The target was a type I cysteine dioxygenase from Glycomycetaceae: MRTSAVIPAAPARREAARPDSGRLDSARLDAARLGSARLSTGRLEALAGFYAANLTLRPRFTKGSRWARLVLAGPDHEAWLLAWLPGQGTELHDHGGVARPAAAAVAVVSGRLTEFTVTPGDFPGLHRKALAAGDVSAVDDRTVHGMRNDSGAPAVSLHVYSPGLEAMRTYLLDETGLAPSRIKRAGEDW

The starting binder was a nanobody (VHH): EVQLVESGGGLVQAGGSLRLSCAASGRIFSLIIMGWFRQAPGKERTFVARINQEGDSTYYADSVKGRFTISRDNAKNTVYLQMNSLKPEDTAIYYCAADTRIGGDDDYDYWGQGTQVTVSS

Backbone model:
């Protein structure tokens, strides 16, 4: 079990570093930090569907945890290929991150996945949505959700984030309710 | 905290049937995945069956598929294992388990004390 707040050493997607700069450079950096290239959820759904339909990379499957690979890193979005053996899933999480929230879309390439979304109430509930090959689903940056392969066969999905995914906050849902847990950085803890 | 109590074990002749029950505590029962595992003498605990939160998705070990049925009653906080066409190889302590970590990989974090099932030739 890892103790909290330890960030693994890894080849980096660096956290946004602020360069030393003059007034003009600061204005340009502020605009870049604010994500002026953010894509709509409708665009993300279309991209996810397009990449899923045109995918030529073969997924891998790993027994310990789901397999994930960055397959595109562009200026305004990233795409990741994920592969899931039966029973594999994500923790509950959002994409609001640290500094730069991201919208997300997922397209199922093959097999079936279940998306579960936390719903508000006196005690938080779950809304569950079955996704089969060809289905696409999108969430905004504040939606707490997760995915799991509840079927008996392998599944493959393609995930698009805009802007590129910085970090996710994970959540625990237990007898006391929904509580934030950890921050997981893209590519390091994923 | 989830507490799990199994019942319904016993001695049965080969070809017979038993129904195991698992009573659970806690208000998150309807949100969590439930499973049955078994441990034969001198062996590791092995997976038997799993059921999702609503009871509409189940998964079975190959060795019991077609003979065992997992079900749940969320109003009674109870999970069942109907075991038909029992074989001597099914002799084991049967454990009810809960995956209360909502989200993530399957990871059963609460376990009952177990109930003995013995199938005689």
């Amino acid at each position: 079990m890892r103790t909290s707040a330890v960030i693994p050493a890894a080849p980096a997607r660096r956290e946004a570093a602020r360069p030393d700069s003059g007034r003009l450079d600061s204005a340009r950096l502020d605009a870049a930090r604010l994500g002026s290239a953010r894509l709509s959820t409708g665009r993300l759904e279309a991209l996810a569907g397009f990449y899923a339909a045109n995918l030529t990379l073969r997924p891998r499957f790993t027994k310990g945890s789901r397999w994930a690979r960055l397959v595109l890193a562009g200026p305004d979005h990233e795409a990741w290929l994920l592969a899931w053996l039966p029973g594999q899933g994500t923790e509950l999480h959002d994409h609001g991150g640290v500094a730069r929230p991201a919208a997300a879309a997922v397209a199922v390439v093959s097999g079936r996945l279940t998306e579960f979304t936390v719903t508000p109430g006196d005690f938080p509930g779950l809304h569950r949505k079955a996704l089969a090959a060809g289905d696409v689903s999108a969430v905004d940056d504040r939606t707490v959700h997760g995915m799991r392969n509840d079927s008996g066969a392998p599944a493959v999905s393609l995930h698009v984030y805009s802007p590129g995914l910085e970090a996710m906050r994970t959540y625990l849902l237990d007898e006391t309710g929904l509580a934030p847990s950890r921050i997981k950085r893209a590519g390091e803890d994923w | 905290e989830v507490q799990l109590v199994e019942s319904g074990g016993g001695l049965v002749q080969a070809g017979g049937s038993l129904r195991l029950s698992c009573a659970a505590s806690g208000r998150i029962f309807s949100l969590i995945i439930m499973g049955w595992f078994r441990q034969a003498p001198g062996k590791e605990r092995t997976f038997v069956a799993r059921i999702n939160q609503e009871g509409d998705s189940t998964y079975y070990a190959d060795s019991v598929k077609g003979r065992f049925t997992i079900s749940r009653d969320n109003a009674k906080n109870t999970v069942y294992l109907q075991m038909n066409s029992l074989k001597p190889e099914d002799t084991a302590i049967y454990y009810c388990a809960a995956d209360t970590r909502i989200g993530g990989d399957d990871d059963y974090d609460y376990w009952g004390q177990g109930t003995q099932v013995t199938v005689s030739s």

The site combined target strands, carrying Phe116, Leu126, Arg128, Arg148 and Tyr171 to Leu173, with loops that included Ser65, Pro86 to Leu92, Asp122 to Pro124, Asp150 to Gly152 and Asp174 to Gly177. Numbering runs sequentially along each chain and follows no antibody scheme.

All structures and effects on binding were computed, not measured. Each candidate was compared with the baseline, the best design up to that point. The first baseline was the starting nanobody, which could not be placed reliably on the target.

## Candidate 1

I28T/N52L was expected to hurt. It made binder position 28 in CDR1 smaller and more polar, and position 52 in CDR2 hydrophobic. Neither design had a dependable pose, so contacts offered no explanation.

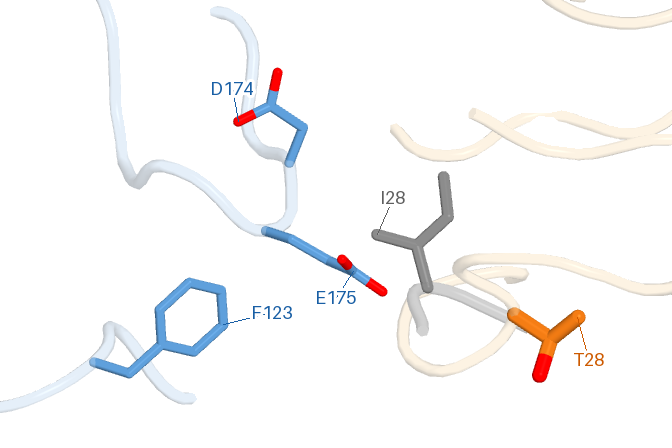
I28T near target Phe123, Asp174 and Glu175, with the old side chain gray, the new one orange and target residues blue. Dashes in these pictures mark polar contacts in a single prediction; the description keeps to bonds found in a majority of the models.

## Candidate 2

S57T/G103Y was also expected to hurt. It added a methyl group in CDR2 and replaced a flexible CDR3 glycine with an aromatic ring. The placement stayed uncertain, and neither substitution could be singled out.

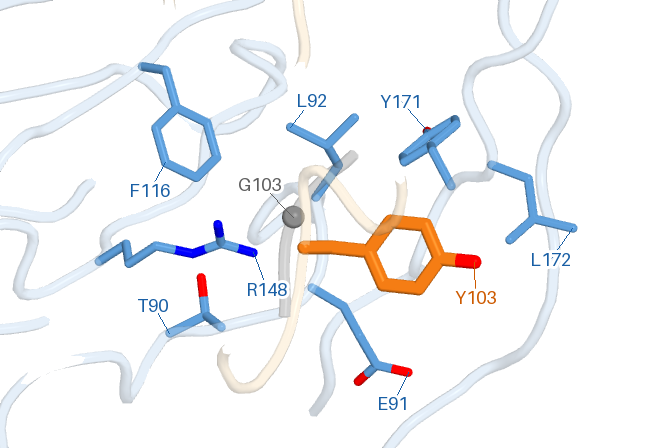
G103Y among target residues including Glu91, Leu92, Phe116 and Arg148.

## Candidate 3

On its own, I28T was expected to hurt. This suggested a preference for the larger, nonpolar isoleucine at that CDR1 position, although there was no trustworthy pose to show why.

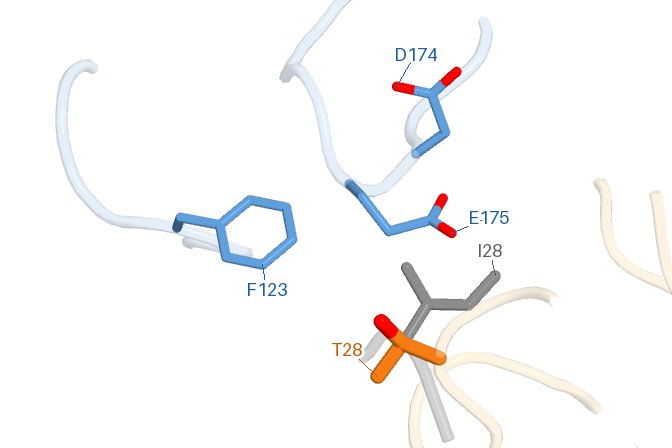
I28T beside target Phe123, Asp174 and Glu175.

## Candidate 4

I102T, in CDR3, was expected to hurt as well. Threonine kept isoleucine's branching but gave up hydrophobic surface, a possible cause that the unresolved pose could not confirm. The starting nanobody remained the baseline.

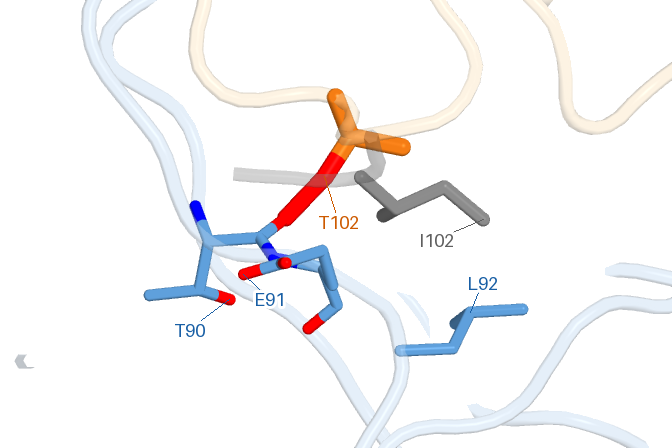
I102T near target Thr90, Glu91 and Leu92, with the old binder laid onto the new pose.

## Candidate 5

Q53E/G104W was expected to help, and it became the baseline. A credible pose now emerged. Binder Glu53 in CDR2 lay against target Phe116 and formed salt bridges with Arg128 and Arg148, despite the like charge of nearby Asp150. Binder Trp104 in CDR3 only grazed target Glu91. An acid meeting a basic patch seemed the likelier source of the gain, but the substitutions were not tested separately.

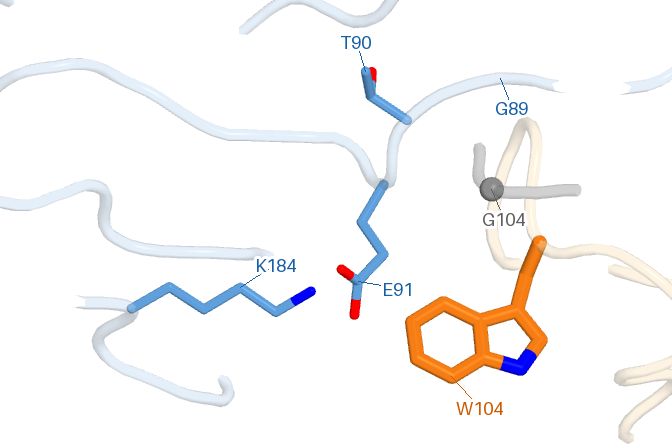
G104W near target Gly89, Thr90, Glu91 and Lys184.

## Candidate 6

I33L/W104G was expected to help further and was carried forward. In CDR1, binder Ile33 had pressed against target Arg148, whereas leucine only brushed it. The restored Gly104 lightly touched target Gly87 and Arg148, and the pose survived without the tryptophan.

Elsewhere, binder Ile28 gained contact with target Leu173, Tyr59 with Pro86, and Arg101 with Glu91. Binder Asn52 lost its hydrogen bond to target Asp150, and Ile102 left Leu126. Reduced bulk may have let the loops settle differently.

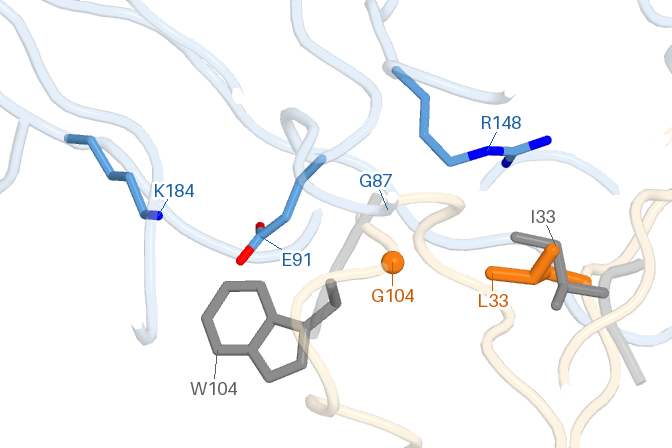
W104G and I33L with target Gly87, Glu91, Arg148 and Lys184.

## Candidate 7

L31P, in CDR1, was expected to hurt. Binder Leu31 had rested against target Phe123 and Leu173, while proline met Phe116 and Leu126 in a shifted pose. Binder Arg27 and Ile28 both lost Phe123, and Ile28 also lost Leu173. Proline is shorter than leucine and constrains the backbone, so it probably could not hold the loop on this hydrophobic patch.

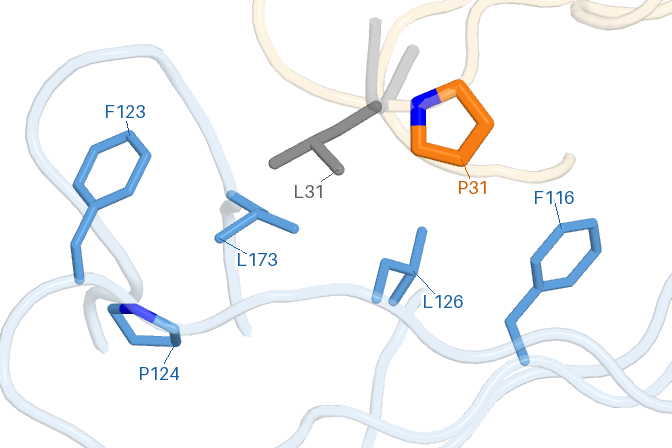
L31P among target Phe116, Phe123, Pro124, Leu126 and Leu173.

## Candidate 8

I28N/L31E was expected to hurt badly. Binder Ile28 and Leu31 had both covered target Phe123 and Leu173, with Ile28 also touching Asp174. With an amide and an acid in their places, no reliable pose remained. Burying polar groups against nonpolar ones is costly, which could explain the result, though the share of each substitution was unknown.

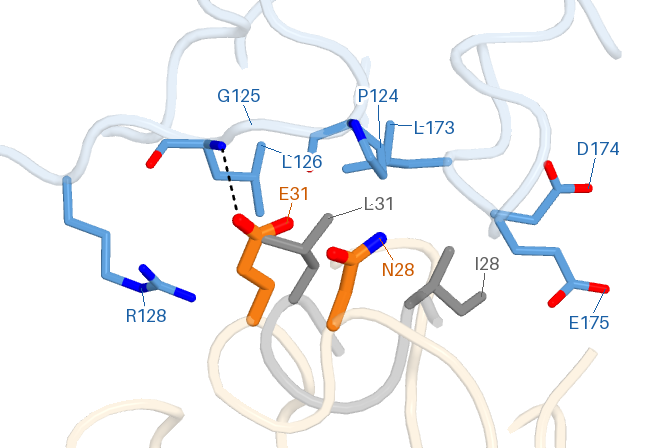
L31E and I28N near target residues including Pro124, Leu126, Leu173 and Asp174.

## Candidate 9

D109N was expected to help, and it joined the baseline. Neither residue at this CDR3 position made lasting contact with the target. Binder Asp107 no longer sat close to the like-charged target Glu91, while binder Glu53 lost contact with Phe116. Removing a charge from an acidic loop may have eased repulsion, but any such effect was indirect.

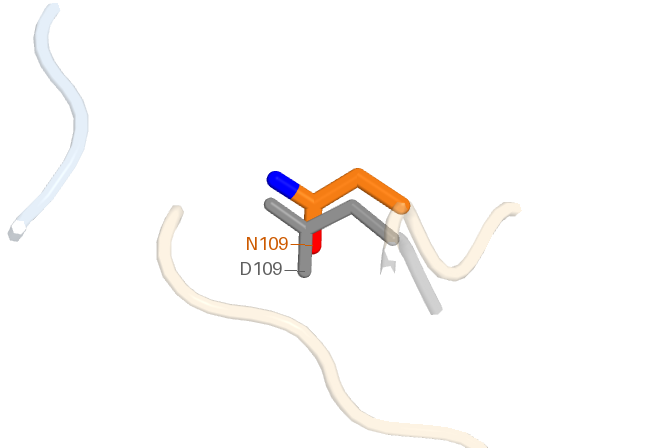
D109N, with no target residue close enough to be drawn.

## Candidate 10

N52P/I102L was expected to help greatly and became the new baseline. Binder Leu102 kept isoleucine's contacts with target Leu92 and Phe116 and its backbone hydrogen bond to Arg148, and it also reached Leu173. Binder Pro52, like the asparagine, only skimmed target Arg128, Arg148 and Asp150.

Binder Arg27 gained a hydrogen bond to the target's Asp122 backbone, and Glu53 met Leu126. Binder Ser57 traded its hydrogen bond to the Asp150 backbone for packing against that residue, while Arg27 and Ile28 left target Phe123. Leucine's branching may have fitted the hydrophobic cluster better, and proline may have stiffened CDR2, but neither effect was isolated.

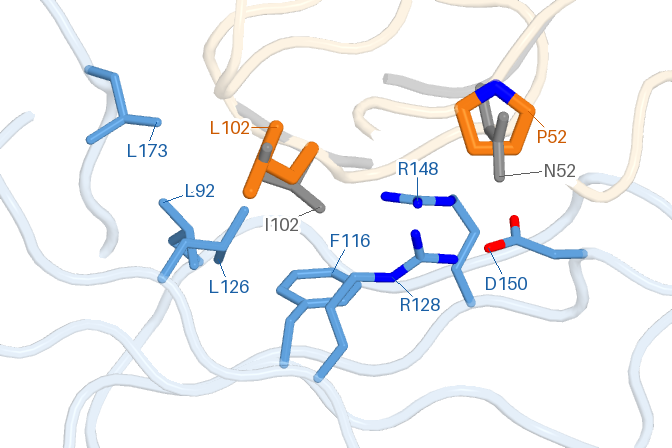
I102L and N52P with target Leu92, Phe116, Leu126, Arg128, Arg148, Asp150 and Leu173.

## Candidate 11

G26E/D56S was expected to hurt. In CDR1, binder Gly26 had scarcely met target Glu175, whereas glutamate lay against it, acid beside acid. In CDR2, serine gave up the salt bridge from binder Asp56 to target Arg128 and found no stable partner. Either electrostatic change could have accounted for the setback.

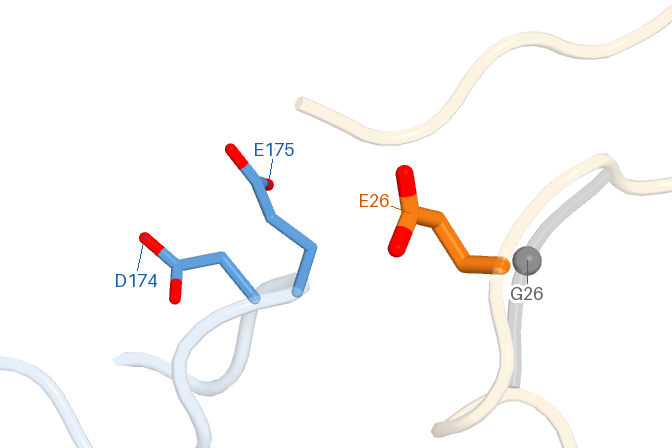
G26E beside target Asp174 and Glu175.

## Candidate 12

L102H/G103Y was expected to hurt considerably. Binder His102 touched target Leu92 and Leu126 but lost leucine's contacts with Phe116 and Leu173, along with the backbone bond to Arg148. Binder Tyr103 kept glycine's backbone hydrogen bond to target Gly89 and added contact with Glu91.

Farther away, binder Arg27 lost its bonds to the target's Asp122 and Glu175 backbones, though it regained Phe123. A polar ring in the hydrophobic cluster was a plausible cause, but the tyrosine's bulk could also have contributed.

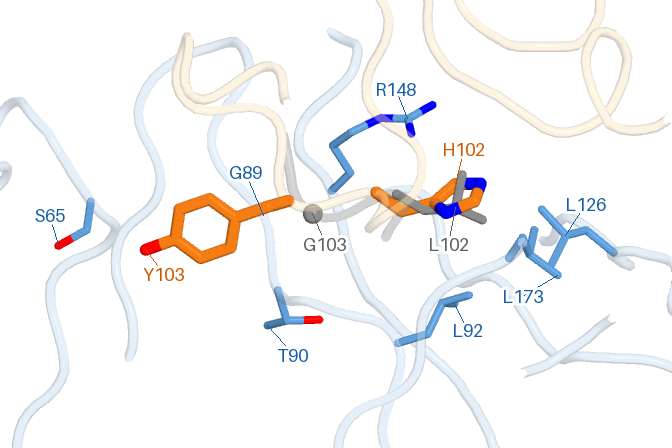
L102H and G103Y with target residues including Gly89, Leu92, Leu126, Arg148 and Leu173.

## Candidate 13

L102I/G103P was expected to hurt severely. The pose moved, leaving binder Ile102 on target Leu173 alone, without the bond to Arg148. Binder Pro103 took over Leu92 and Phe116 but lost the hydrogen bond to Gly89. Isoleucine had sat against Leu92 and Phe116 in earlier baselines, so suspicion fell mainly on proline, which has no backbone NH and cannot adopt many of glycine's conformations.

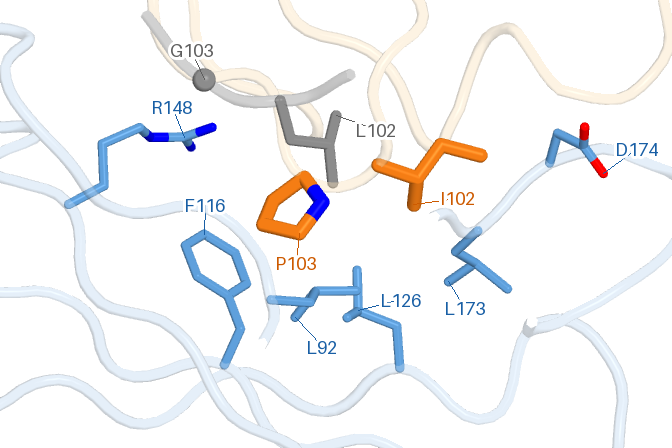
L102I and G103P near target Leu92, Phe116, Arg148 and Leu173, with the old binder laid onto the new pose.

## Candidate 14

Y59D, in CDR2, was expected to hurt. The binder's tyrosine had lain against target Pro86 and Gly152, and aspartate held no contact there. New packing between binder Glu53 and target Arg128 did not compensate. Proline and glycine offer surfaces that suit a flat ring, and a short acid probably could not cover them.

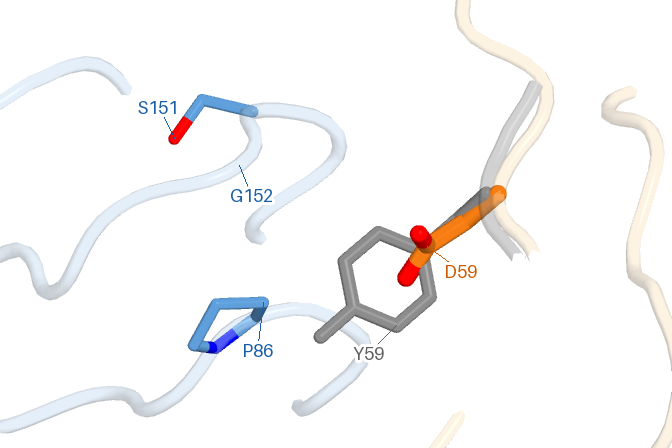
Y59D near target Pro86, Ser151 and Gly152.

## Candidate 15

R50L/D56Y, both in CDR2, was expected to hurt a great deal. Binder Arg50 had only grazed target Pro86 and Gly87, while Asp56 had paired with Arg128. The candidate could no longer be placed with confidence. Losing that salt bridge fitted the result with D56S, but Arg50 may also have supported the binder's own loops.

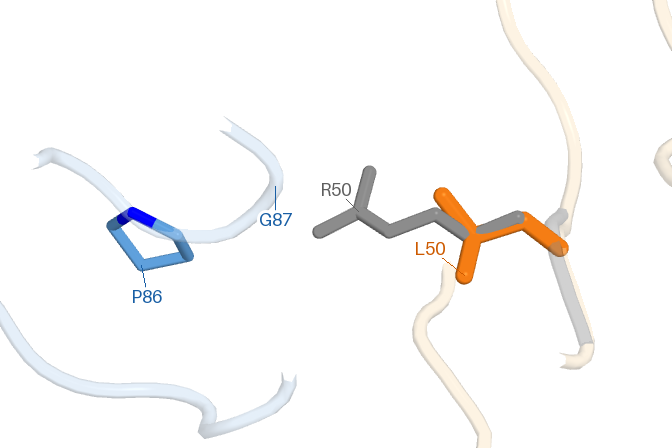
R50L near target Pro86 and Gly87, with the variant laid onto the earlier design's pose.

## Candidate 16

G26K/P52Q was expected to hurt markedly. Binder Lys26 leaned on target Glu175 without forming a salt bridge, and Gln52, like proline, stayed at the fringe of Arg128, Arg148 and Asp150. Binder Asp105 lost target Ser65, and Ser57 returned to hydrogen bonding with the Asp150 backbone. These modest changes did not explain so large a drop. Glycine and proline may have mattered through loop shape.

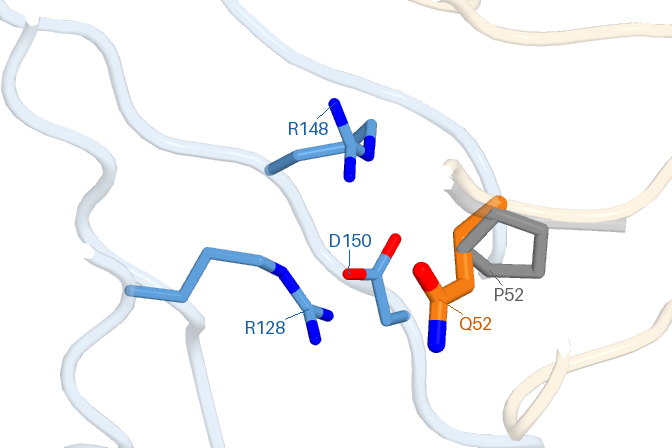
P52Q beside target Arg128, Arg148 and Asp150.

## Candidate 17

The charge reversal E53R was expected to hurt sharply. Binder Glu53 had touched target Leu126 and formed a salt bridge with Arg148, and with arginine the pose became unreliable. Repulsion from target Arg128 and Arg148 was the natural inference, apparently outweighing any attraction to Asp150.

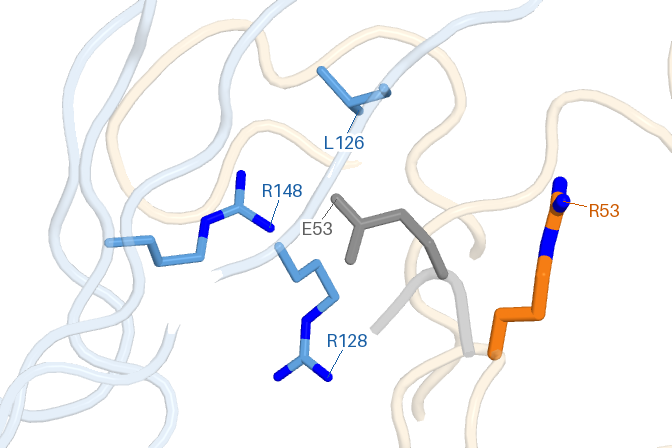
E53R with target Leu126, Arg128 and Arg148.

## Candidate 18

R101K/G103P was expected to hurt heavily. Binder Arg101 had lain along target Glu91 and Leu172, with a salt bridge to Glu91 and a backbone hydrogen bond to Leu92. Lysine kept the charge but none of these contacts. Binder Pro103 again lost target Gly89 and moved onto Leu92, Phe116 and Leu126 as the pose shifted. The resemblance to candidate 13 implicated proline, leaving lysine's own effect uncertain.

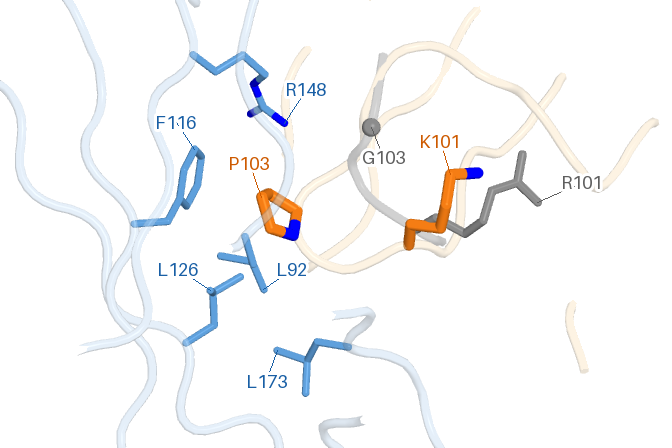
G103P and R101K near target Leu92, Phe116, Leu126, Arg148 and Leu173, with the old binder laid onto the new pose.

## What the target favored

The best design was candidate 10, carrying I33L/N52P/Q53E/I102L/D109N: EVQLVESGGGLVQAGGSLRLSCAASGRIFSLILMGWFRQAPGKERTFVARIPEEGDSTYYADSVKGRFTISRDNAKNTVYLQMNSLKPEDTAIYYCAADTRLGGDDDYNYWGQGTQVTVSS

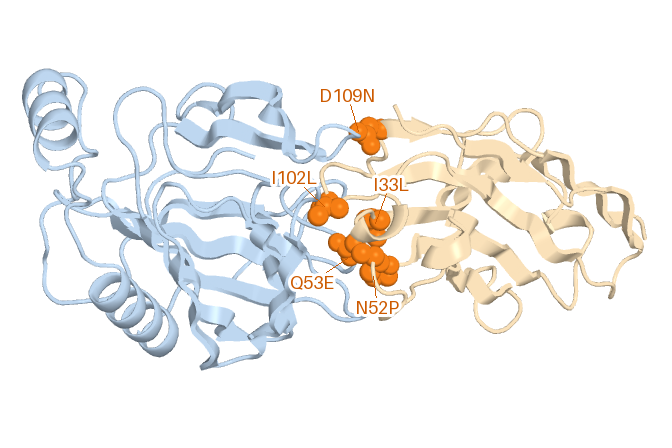
The whole final complex, with the target pale blue, the binder pale orange and side chains that differ from the start as orange spheres.

This design had a confidently modelled interface and was predicted to bind far better than the start.

The predictions favored nonpolar binder side chains on the target's hydrophobic surface: Leu102 against Leu92, Phe116 and Leu173, Leu31 against Phe123, Pro124, Leu126 and Leu173, and Ile28 against Leu173. They also favored acids at binder positions 53, 54 and 56 facing target Arg148 and Arg128, and an aromatic Tyr59 over Pro86 and Gly152. Binder Arg101 paired with target Glu91 and Arg27 held the Asp122 and Glu175 backbones, although neither was varied alone, and Glu54 was never varied.

Backbone hydrogen bonds anchored CDR3, linking binder Thr100 to target Leu173, Arg101 to Leu92, Gly103 to Gly89 and Asp105 to Gly87. The predictions favored a neutral Asn109 and, on evidence from paired substitutions, glycine at binder positions 26 and 103 and proline at 52. They argued against polar residues at 28, 31 or 102, proline at 31 or 103, a positive charge at 53, losing the acid at 56, and a short acid at 59.